# Interface edits in a minibinder against a helix-turn-helix transcriptional regulator

An arginine on one helix of the target, a helix-turn-helix transcriptional regulator, stood out at the binding site: acidic, aromatic and hydroxyl side chains of a 76-residue minibinder all converged on it. All structures and binding outcomes described here were predicted, and none was measured.

Target: MYRKRFDEMDCSIARALDEVGEWWTLLIVRECTQGSSRFDEFQSGLGIARNVLTARLERLTELGILERFPIAERANTFGYRLTSKGSDLYPVLVALMQWGDKWLRPNGKPPIELVEHSSGKRVETVEVRGPGREALSYRDVRFAAGPGATKKTRDVIENRNDRVLGERGEDS

Starting binder: SDEEVVAYLKNDEGYKLVLVKDKDGYFVDIEDAENRVNASTQVTKENFEKLKEHFQSPDATYDSAFELFLELIKNQ

Here is the predicted structure of the unmutated complex.
Amino acid sequence: MYRKRFDEMDCSIARALDEVGEWWTLLIVRECTQGSSRFDEFQSGLGIARNVLTARLERLTELGILERFPIAERANTFGYRLTSKGSDLYPVLVALMQWGDKWLRPNGKPPIELVEHSSGKRVETVEVRGPGREALSYRDVRFAAGPGATKKTRDVIENRNDRVLGERGEDS
Amino acid sequence: SDEEVVAYLKNDEGYKLVLVKDKDGYFVDIEDAENRVNASTQVTKENFEKLKEHFQSPDATYDSAFELFLELIKNQ
Repeated sequence: MYRKRFDEMDCSIARALDEVGEWWTLLIVRECTQGSSRFDEFQSGLGIARNVLTARLERLTELGILERFPIAERANTFGYRLTSKGSDLYPVLVALMQWGDKWLRPNGKPPIELVEHSSGKRVETVEVRGPGREALSYRDVRFAAGPGATKKTRDVIENRNDRVLGERGEDS
Repeated sequence: SDEEVVAYLKNDEGYKLVLVKDKDGYFVDIEDAENRVNASTQVTKENFEKLKEHFQSPDATYDSAFELFLELIKNQ
């Protein structure tokens, strides 16, 4: 009943969660960005049970987030690496890391910082920016119909913009 | 947990196709010459037994076993 309401939303975030919303999934992607490509590297890096890791690697491959690639010539052996689809999750990982560093670390002191290799300068905060490059909060943003909009989408847009621009607490 | 290595076949580069089972299922591991696990794939019990039977053949090689493995998981 409640899951059906959630599943009926034409929402790109909900679609993304269907693919990456399992507990280990983003941590597996992070392992790939850190150079892991072999099953035992994922397993030792995560402390994850064998059957869980096999299922997650297979699922991520089916989704096109990972791909198998040959590790050794002619040996019929493979590891796992990010596709372009999978690599596009990197900004999401960084934003999640930055949120965790800010809110979940004692004294606000992250154990690891990301730096640009070429300059040694710290990676900046991942932010939503307007046309003038100013940082925007969710209060600065409204919805507009995109090329994929359905009737449901347009109804949601009208309702949500009314709530953001002037009205709050409407019972429904 | 108590993993059991049921059988393996090795090629001349030292790579192994390994049949492994534990309390949670049946698996085919691909190991390199340094015993690192490059990949692990869960298989059904039925397909595990087919692989085990093939591994027992005196003609079985790493390559023939790998070919059967790929065929079985395609239909799994």

That arginine was target R50. Nearby, binder residues 37 and 38 paired backbone to backbone with target F39 and D40, while binder helix 2 met target A75 and N76. Each round edited the incumbent, the best binder so far.

## Binder strand 4, its entry loop and neighbors

In round 1, Y15V/R36E/V37M sent computed binding sharply down. Binder Y15 had rested against target A72, A75 and T77, R36 against target R38, and V37 against target F39 and D40. Glutamate might have relieved repulsion between the arginines, but the variant could not be placed reliably, leaving the cause unresolved.

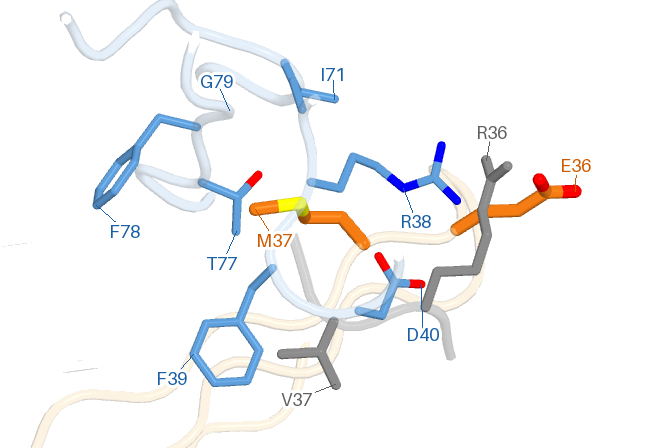
V37M and R36E are shown near target R38, F39 and D40, with old side chains gray, new ones orange and target residues blue. Only one of the repeated predictions is pictured each time, with dashes for its possible hydrogen bonds; the text counts only contacts that most of the models share.

Round 2 introduced S40A, which was predicted to be tolerated, scoring about level with the incumbent. Alanine kept the strand 4 contact with target F39 but lost the hydrogen bond to target R50, suggesting that the hydroxyl contributed little. Serine was retained.

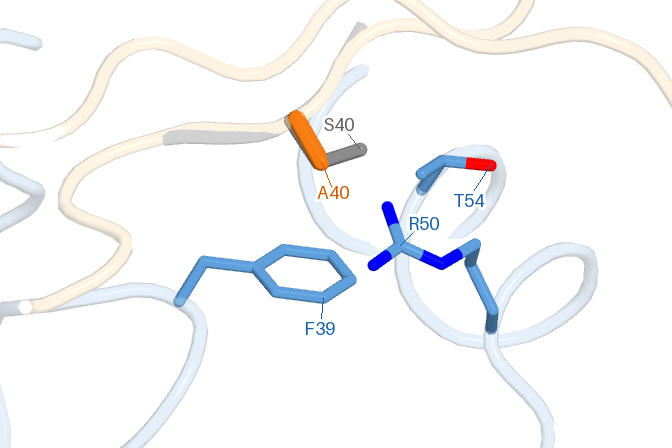
S40A is shown with target F39, R50 and T54.

F27L/R36Y/V37I, in round 3, scored far below the incumbent. It removed the strand 3 ring that had covered target R50, N51 and T54, and altered the loop beside target R38, F39 and D40. No dependable complex emerged, and the three effects could not be separated.

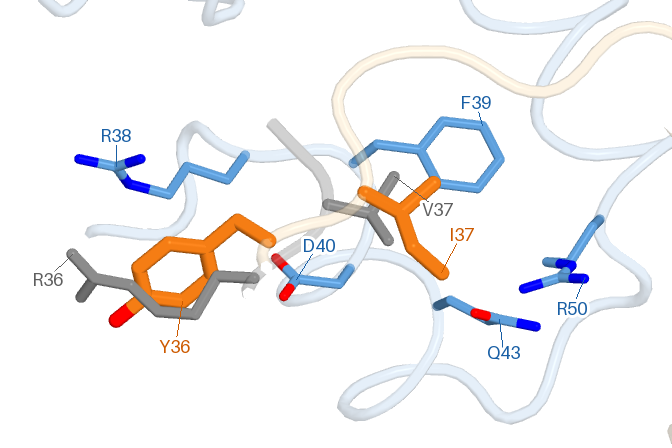
V37I and R36Y appear beside target R38, F39 and D40.

Round 4 combined E13R/R36L/A39G and was predicted to be severely damaging. Binder E13, in a loop, had only grazed target A75, whereas binder A39 had sat against target F78 and Y80. Glycine may have removed that packing and loosened strand 4, but the binding mode was too uncertain to tell. The starting design remained the incumbent.

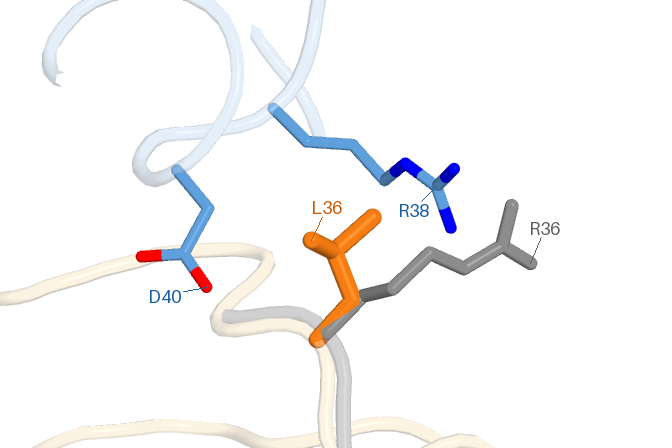
R36L is drawn with target R38 and D40.

## The target helix bearing R50

With F27D in round 5, computed binding went down. Aspartate scarcely reached target R50 and T54, and binder D24 lost contact with target N51. New hydrogen bonds from binder S40 to target T54 and Y80 apparently could not make up for the ring's broad surface.

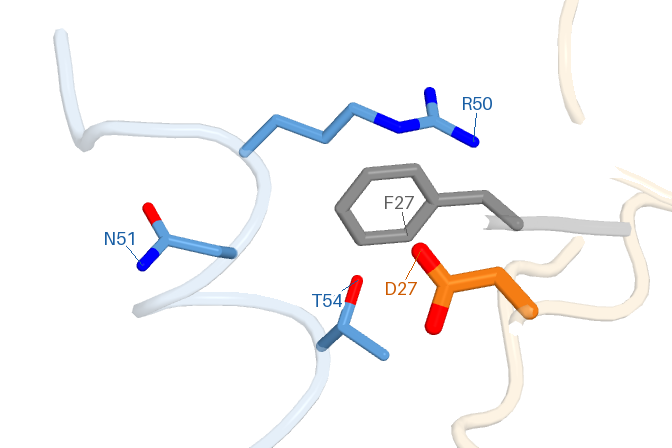
F27D is shown facing target R50, N51 and T54.

E3K, the round 6 edit, was expected to hurt. It replaced a loop salt bridge to target R50 with a nearby positive charge. Binder D22 formed its own bridge to the arginine, but probably did not offset the repulsion and the lost pairing.

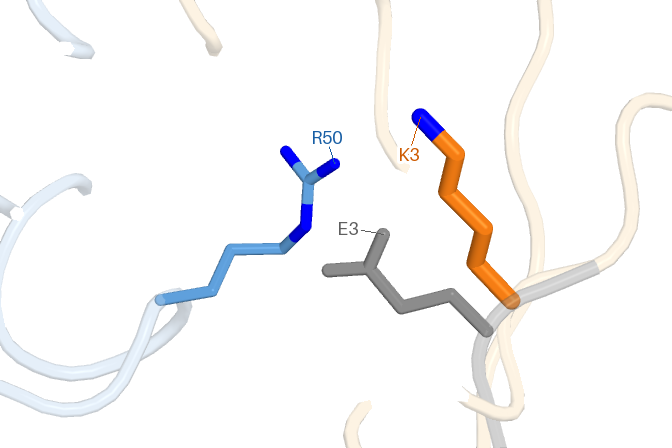
E3K appears next to target R50.

Round 7 tested V20F, which was computed to be unfavorable. Valine on strand 2 had only brushed target R50. Phenylalanine pressed against it, but the salt bridge from binder E3 disappeared, suggesting that the added bulk cost a more useful interaction.

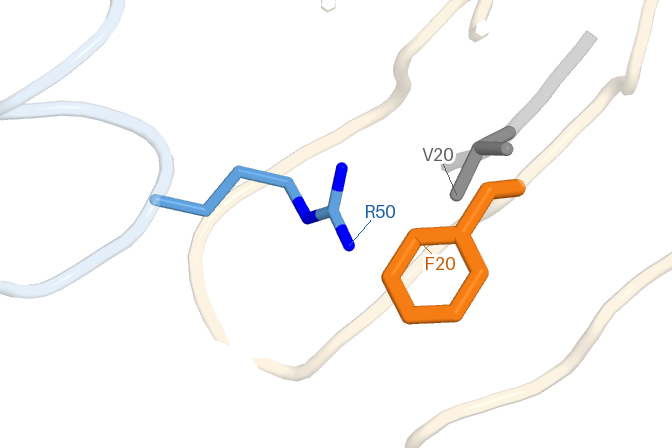
V20F is drawn with target R50.

In round 8, F27E scored far below the incumbent, which was still the starting design. No reliable arrangement was obtained. Together with F27D, this implied that the patch formed by target R50, N51 and T54 preferred a ring here to a complementary charge.

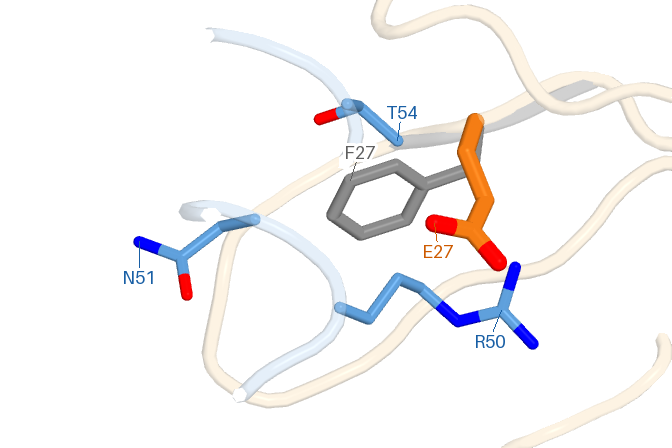
F27E, laid onto the earlier design's pose, is shown with target R50, N51 and T54.

With Q42S in round 9, computed binding went up, and the variant became the incumbent. Glutamine had made only glancing contact with target N51 and T54, and serine merely skimmed the latter. However, binder S40 gained a backbone hydrogen bond to target Y80, so the shorter side chain may have let strand 4 settle closer.

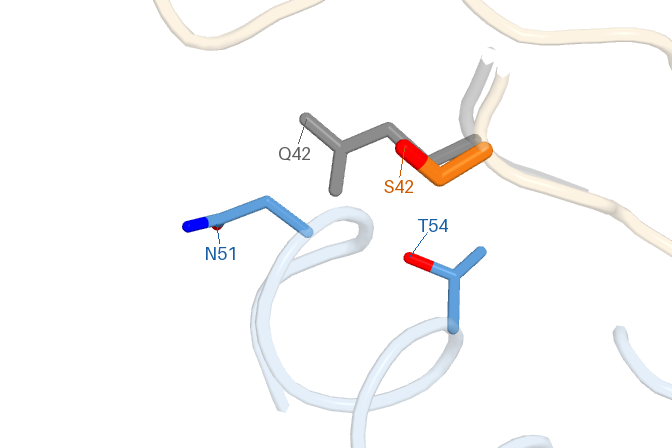
Q42S appears near target N51 and T54.

Round 10 applied E3W/D22W/F27E to this incumbent and was computed to be highly unfavorable. Binder W22 leaned on target R50 and N51, while binder E27 formed a salt bridge with target R50 and a hydrogen bond with target T54. These gains seemingly counted for less than the loss of the binder's E3 salt bridge and F27 ring.

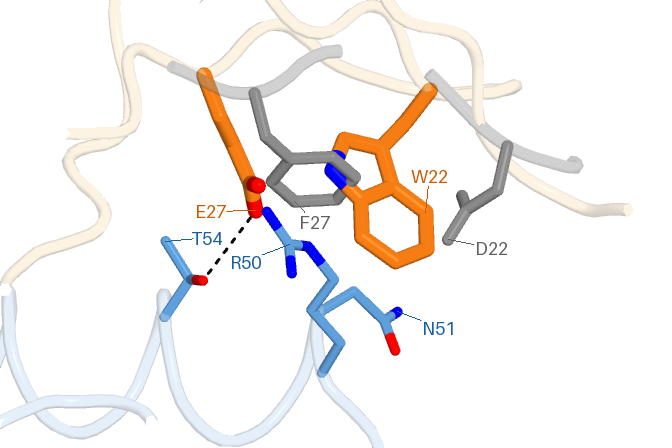
F27E and D22W are shown with target R50, N51 and T54.

## Binder strand 4 against the target's strands

D29N/D32G/A39E drove computed binding far down in round 11. The salt bridge from binder D29 to target R50 became a hydrogen bond, and loop position 32 lost its faint contact with target R38. Binder E39 gained a salt bridge to target R68 but no longer lay against target Y80. Binder I30 also left target F78, and the S40 backbone bond to target Y80 broke. No single edit could be blamed.

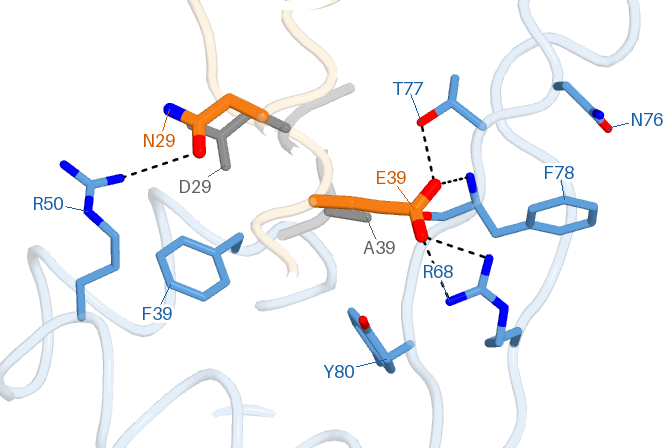
A39E and D29N are drawn among target R50, R68, T77, F78 and Y80.

In round 12, A39Y alone scored below the incumbent. Tyrosine kept alanine's contacts with target F78 and Y80 and also reached target R68. Yet the same binder I30 contact and S40 backbone bond vanished, as though a large residue propped the strand away from the target.

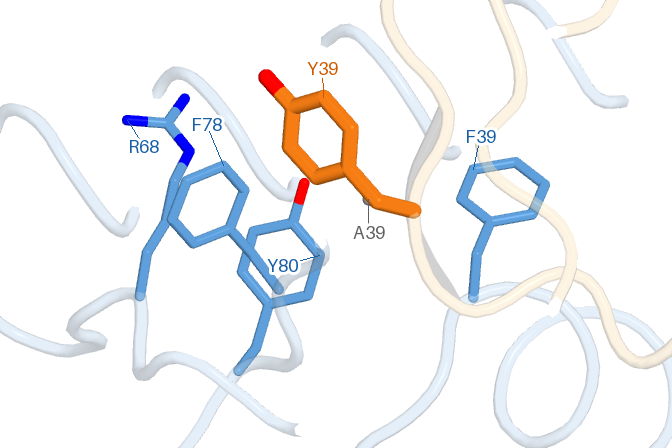
A39Y is shown with target F39, R68, F78 and Y80.

Round 13, Y15R/N38M/S40A, was predicted to be damaging. Binder position 15 lost contact with target A75. Methionine gave up asparagine's hydrogen bonds to target R38 and T77, and binder V37 lost backbone bonds to target F39 and D40. Because S40A had earlier been neutral, the other two edits were the likelier causes.

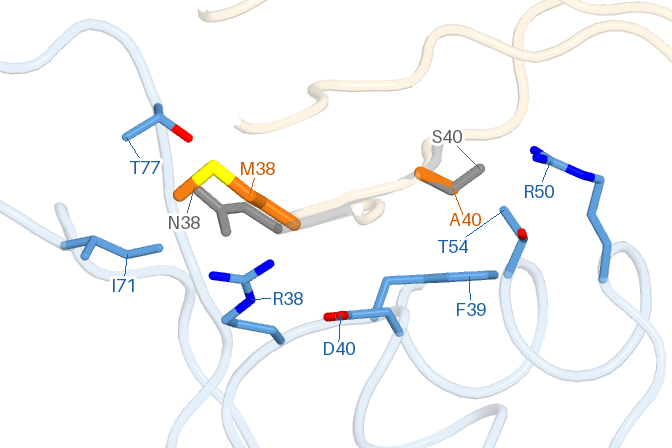
N38M and S40A appear with target R38, F39, D40, R50 and T77.

N38D followed in round 14 and was computed to be unfavorable. Aspartate kept the bonds to target F39 and T77, and both it and binder D32 formed salt bridges with target R38. The contacts explained the decline poorly, although binder S40 again lost its backbone bond to target Y80.

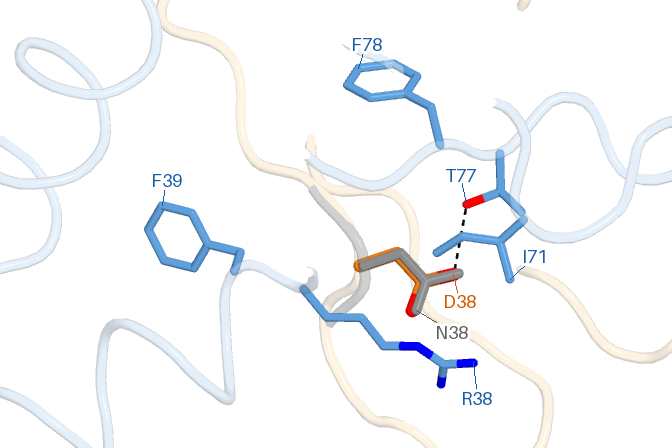
N38D is drawn beside target R38, F39, I71 and T77.

For Y8E/A39Y/E53K in round 15, computed binding went down steeply, leaving the Q42S design in place. Binder positions 8 (strand 1) and 53 (helix 1) had no persistent target contact before or after. Nevertheless, the binder shifted, its Y39 made only marginal contacts, and its I30 and S40 links to target F78 and Y80 were lost. The drop exceeded that for A39Y alone, suggesting an indirect effect of the charge changes.

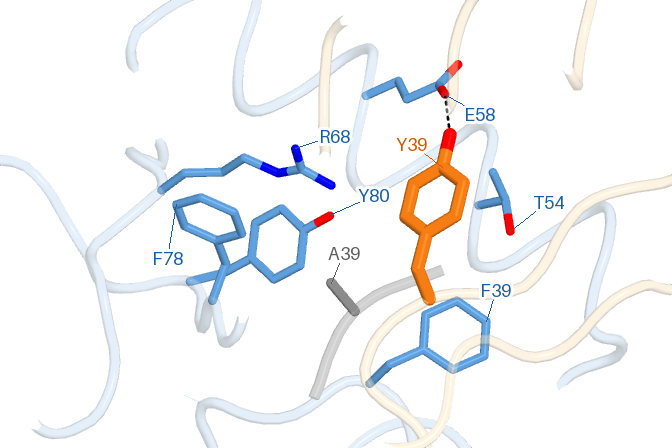
A39Y is shown amid target F39, E58, R68, F78 and Y80.

## The surface around target F39

In round 16, F27Y/V37I/S40V scored above the incumbent and replaced it. Binder Y27 kept a ring against target R50 and T54, and I37 preserved the backbone pairing with target F39 and D40. Binder V40 traded serine's hydrogen bond to target R50 for packing against that residue and target T54, while keeping its links to target F39 and Y80. Better filling of this space was a plausible cause, but no edit was tested alone.

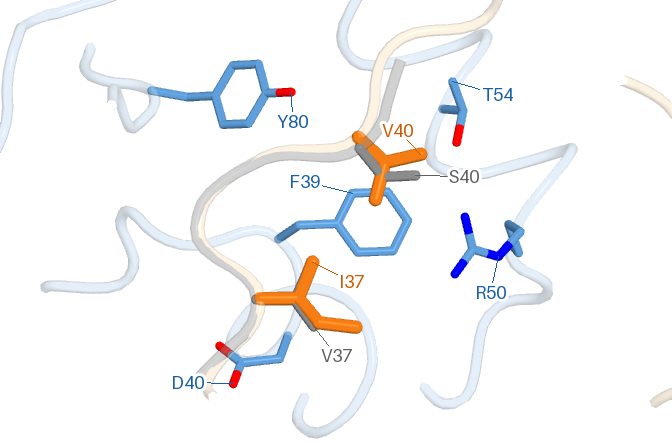
V37I and S40V appear with target F39, D40, R50, T54 and Y80.

A39V/D63N/F66W, in round 17, was expected to hurt and was not kept. Binder V39 touched target F78 but no longer target Y80. On helix 2, N63 lost aspartate's hydrogen bond to target N76, while W66 lay against that residue as phenylalanine had. Binder Y27 and V40 also parted from target T54, and I30 from target F78, suggesting a poorer overall fit.

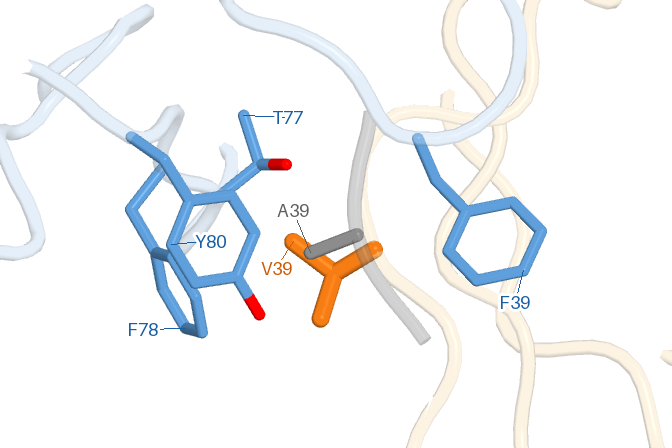
A39V is drawn with target F39, T77, F78 and Y80.

Round 18 introduced V40F, which was predicted to be severely damaging. Valine had fitted among target F39, R50 and T54. The ring was probably too large for that space, although no trustworthy complex was available to confirm this.

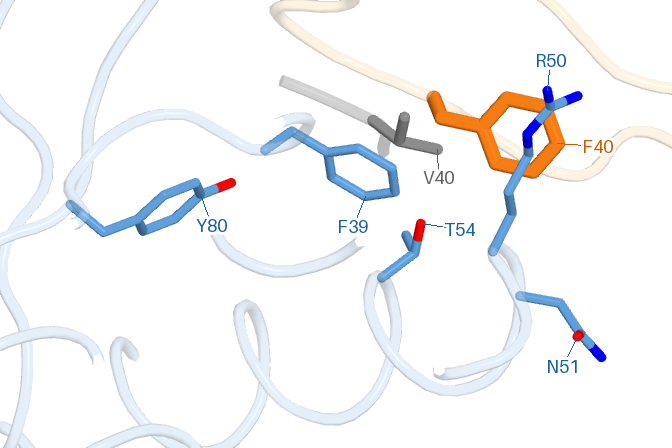
V40F is shown near target F39, R50, N51, T54 and Y80.

## The interface as a whole

The best design came from round 16. It carried F27Y/V37I/S40V/Q42S and scored far above the start in computed binding.

Final binder: SDEEVVAYLKNDEGYKLVLVKDKDGYYVDIEDAENRINAVTSVTKENFEKLKEHFQSPDATYDSAFELFLELIKNQ

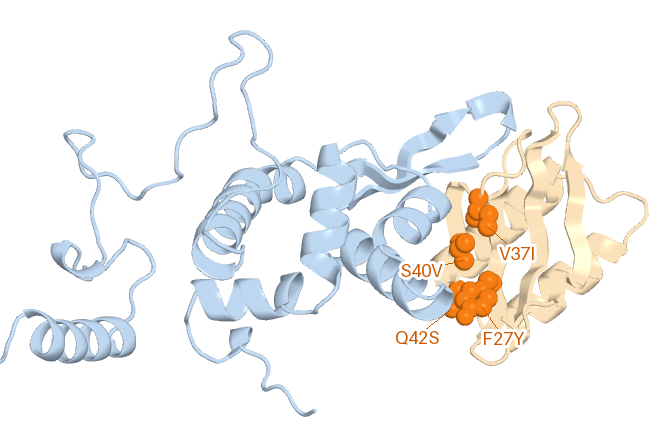
The final complex is shown with the target pale blue, the binder pale orange and side chains that differ from the start as orange spheres.

The predictions favored a binder whose strand 4 and entry loop lay close to the target, making backbone hydrogen bonds to target F39, D40 and Y80. Along this stretch they preferred valine or isoleucine at 37, asparagine at 38, alanine at 39, a compact residue such as valine at 40, and serine over glutamine at 42. Target R50 was best met by an aromatic ring at binder position 27 and acids at 3 and 29. Binder Y15, I30, Y62, D63 and F66 covered target A75 through F78, although none of these, nor position 29 or 37, was edited alone.

The changes to avoid, on these predictions, were an acid at binder position 27 or 38, a positive charge at 3, and a bulky ring at 20, 39 or 40. Added salt bridges were not favored when they came at the cost of aromatic packing or the strand's backbone bonds.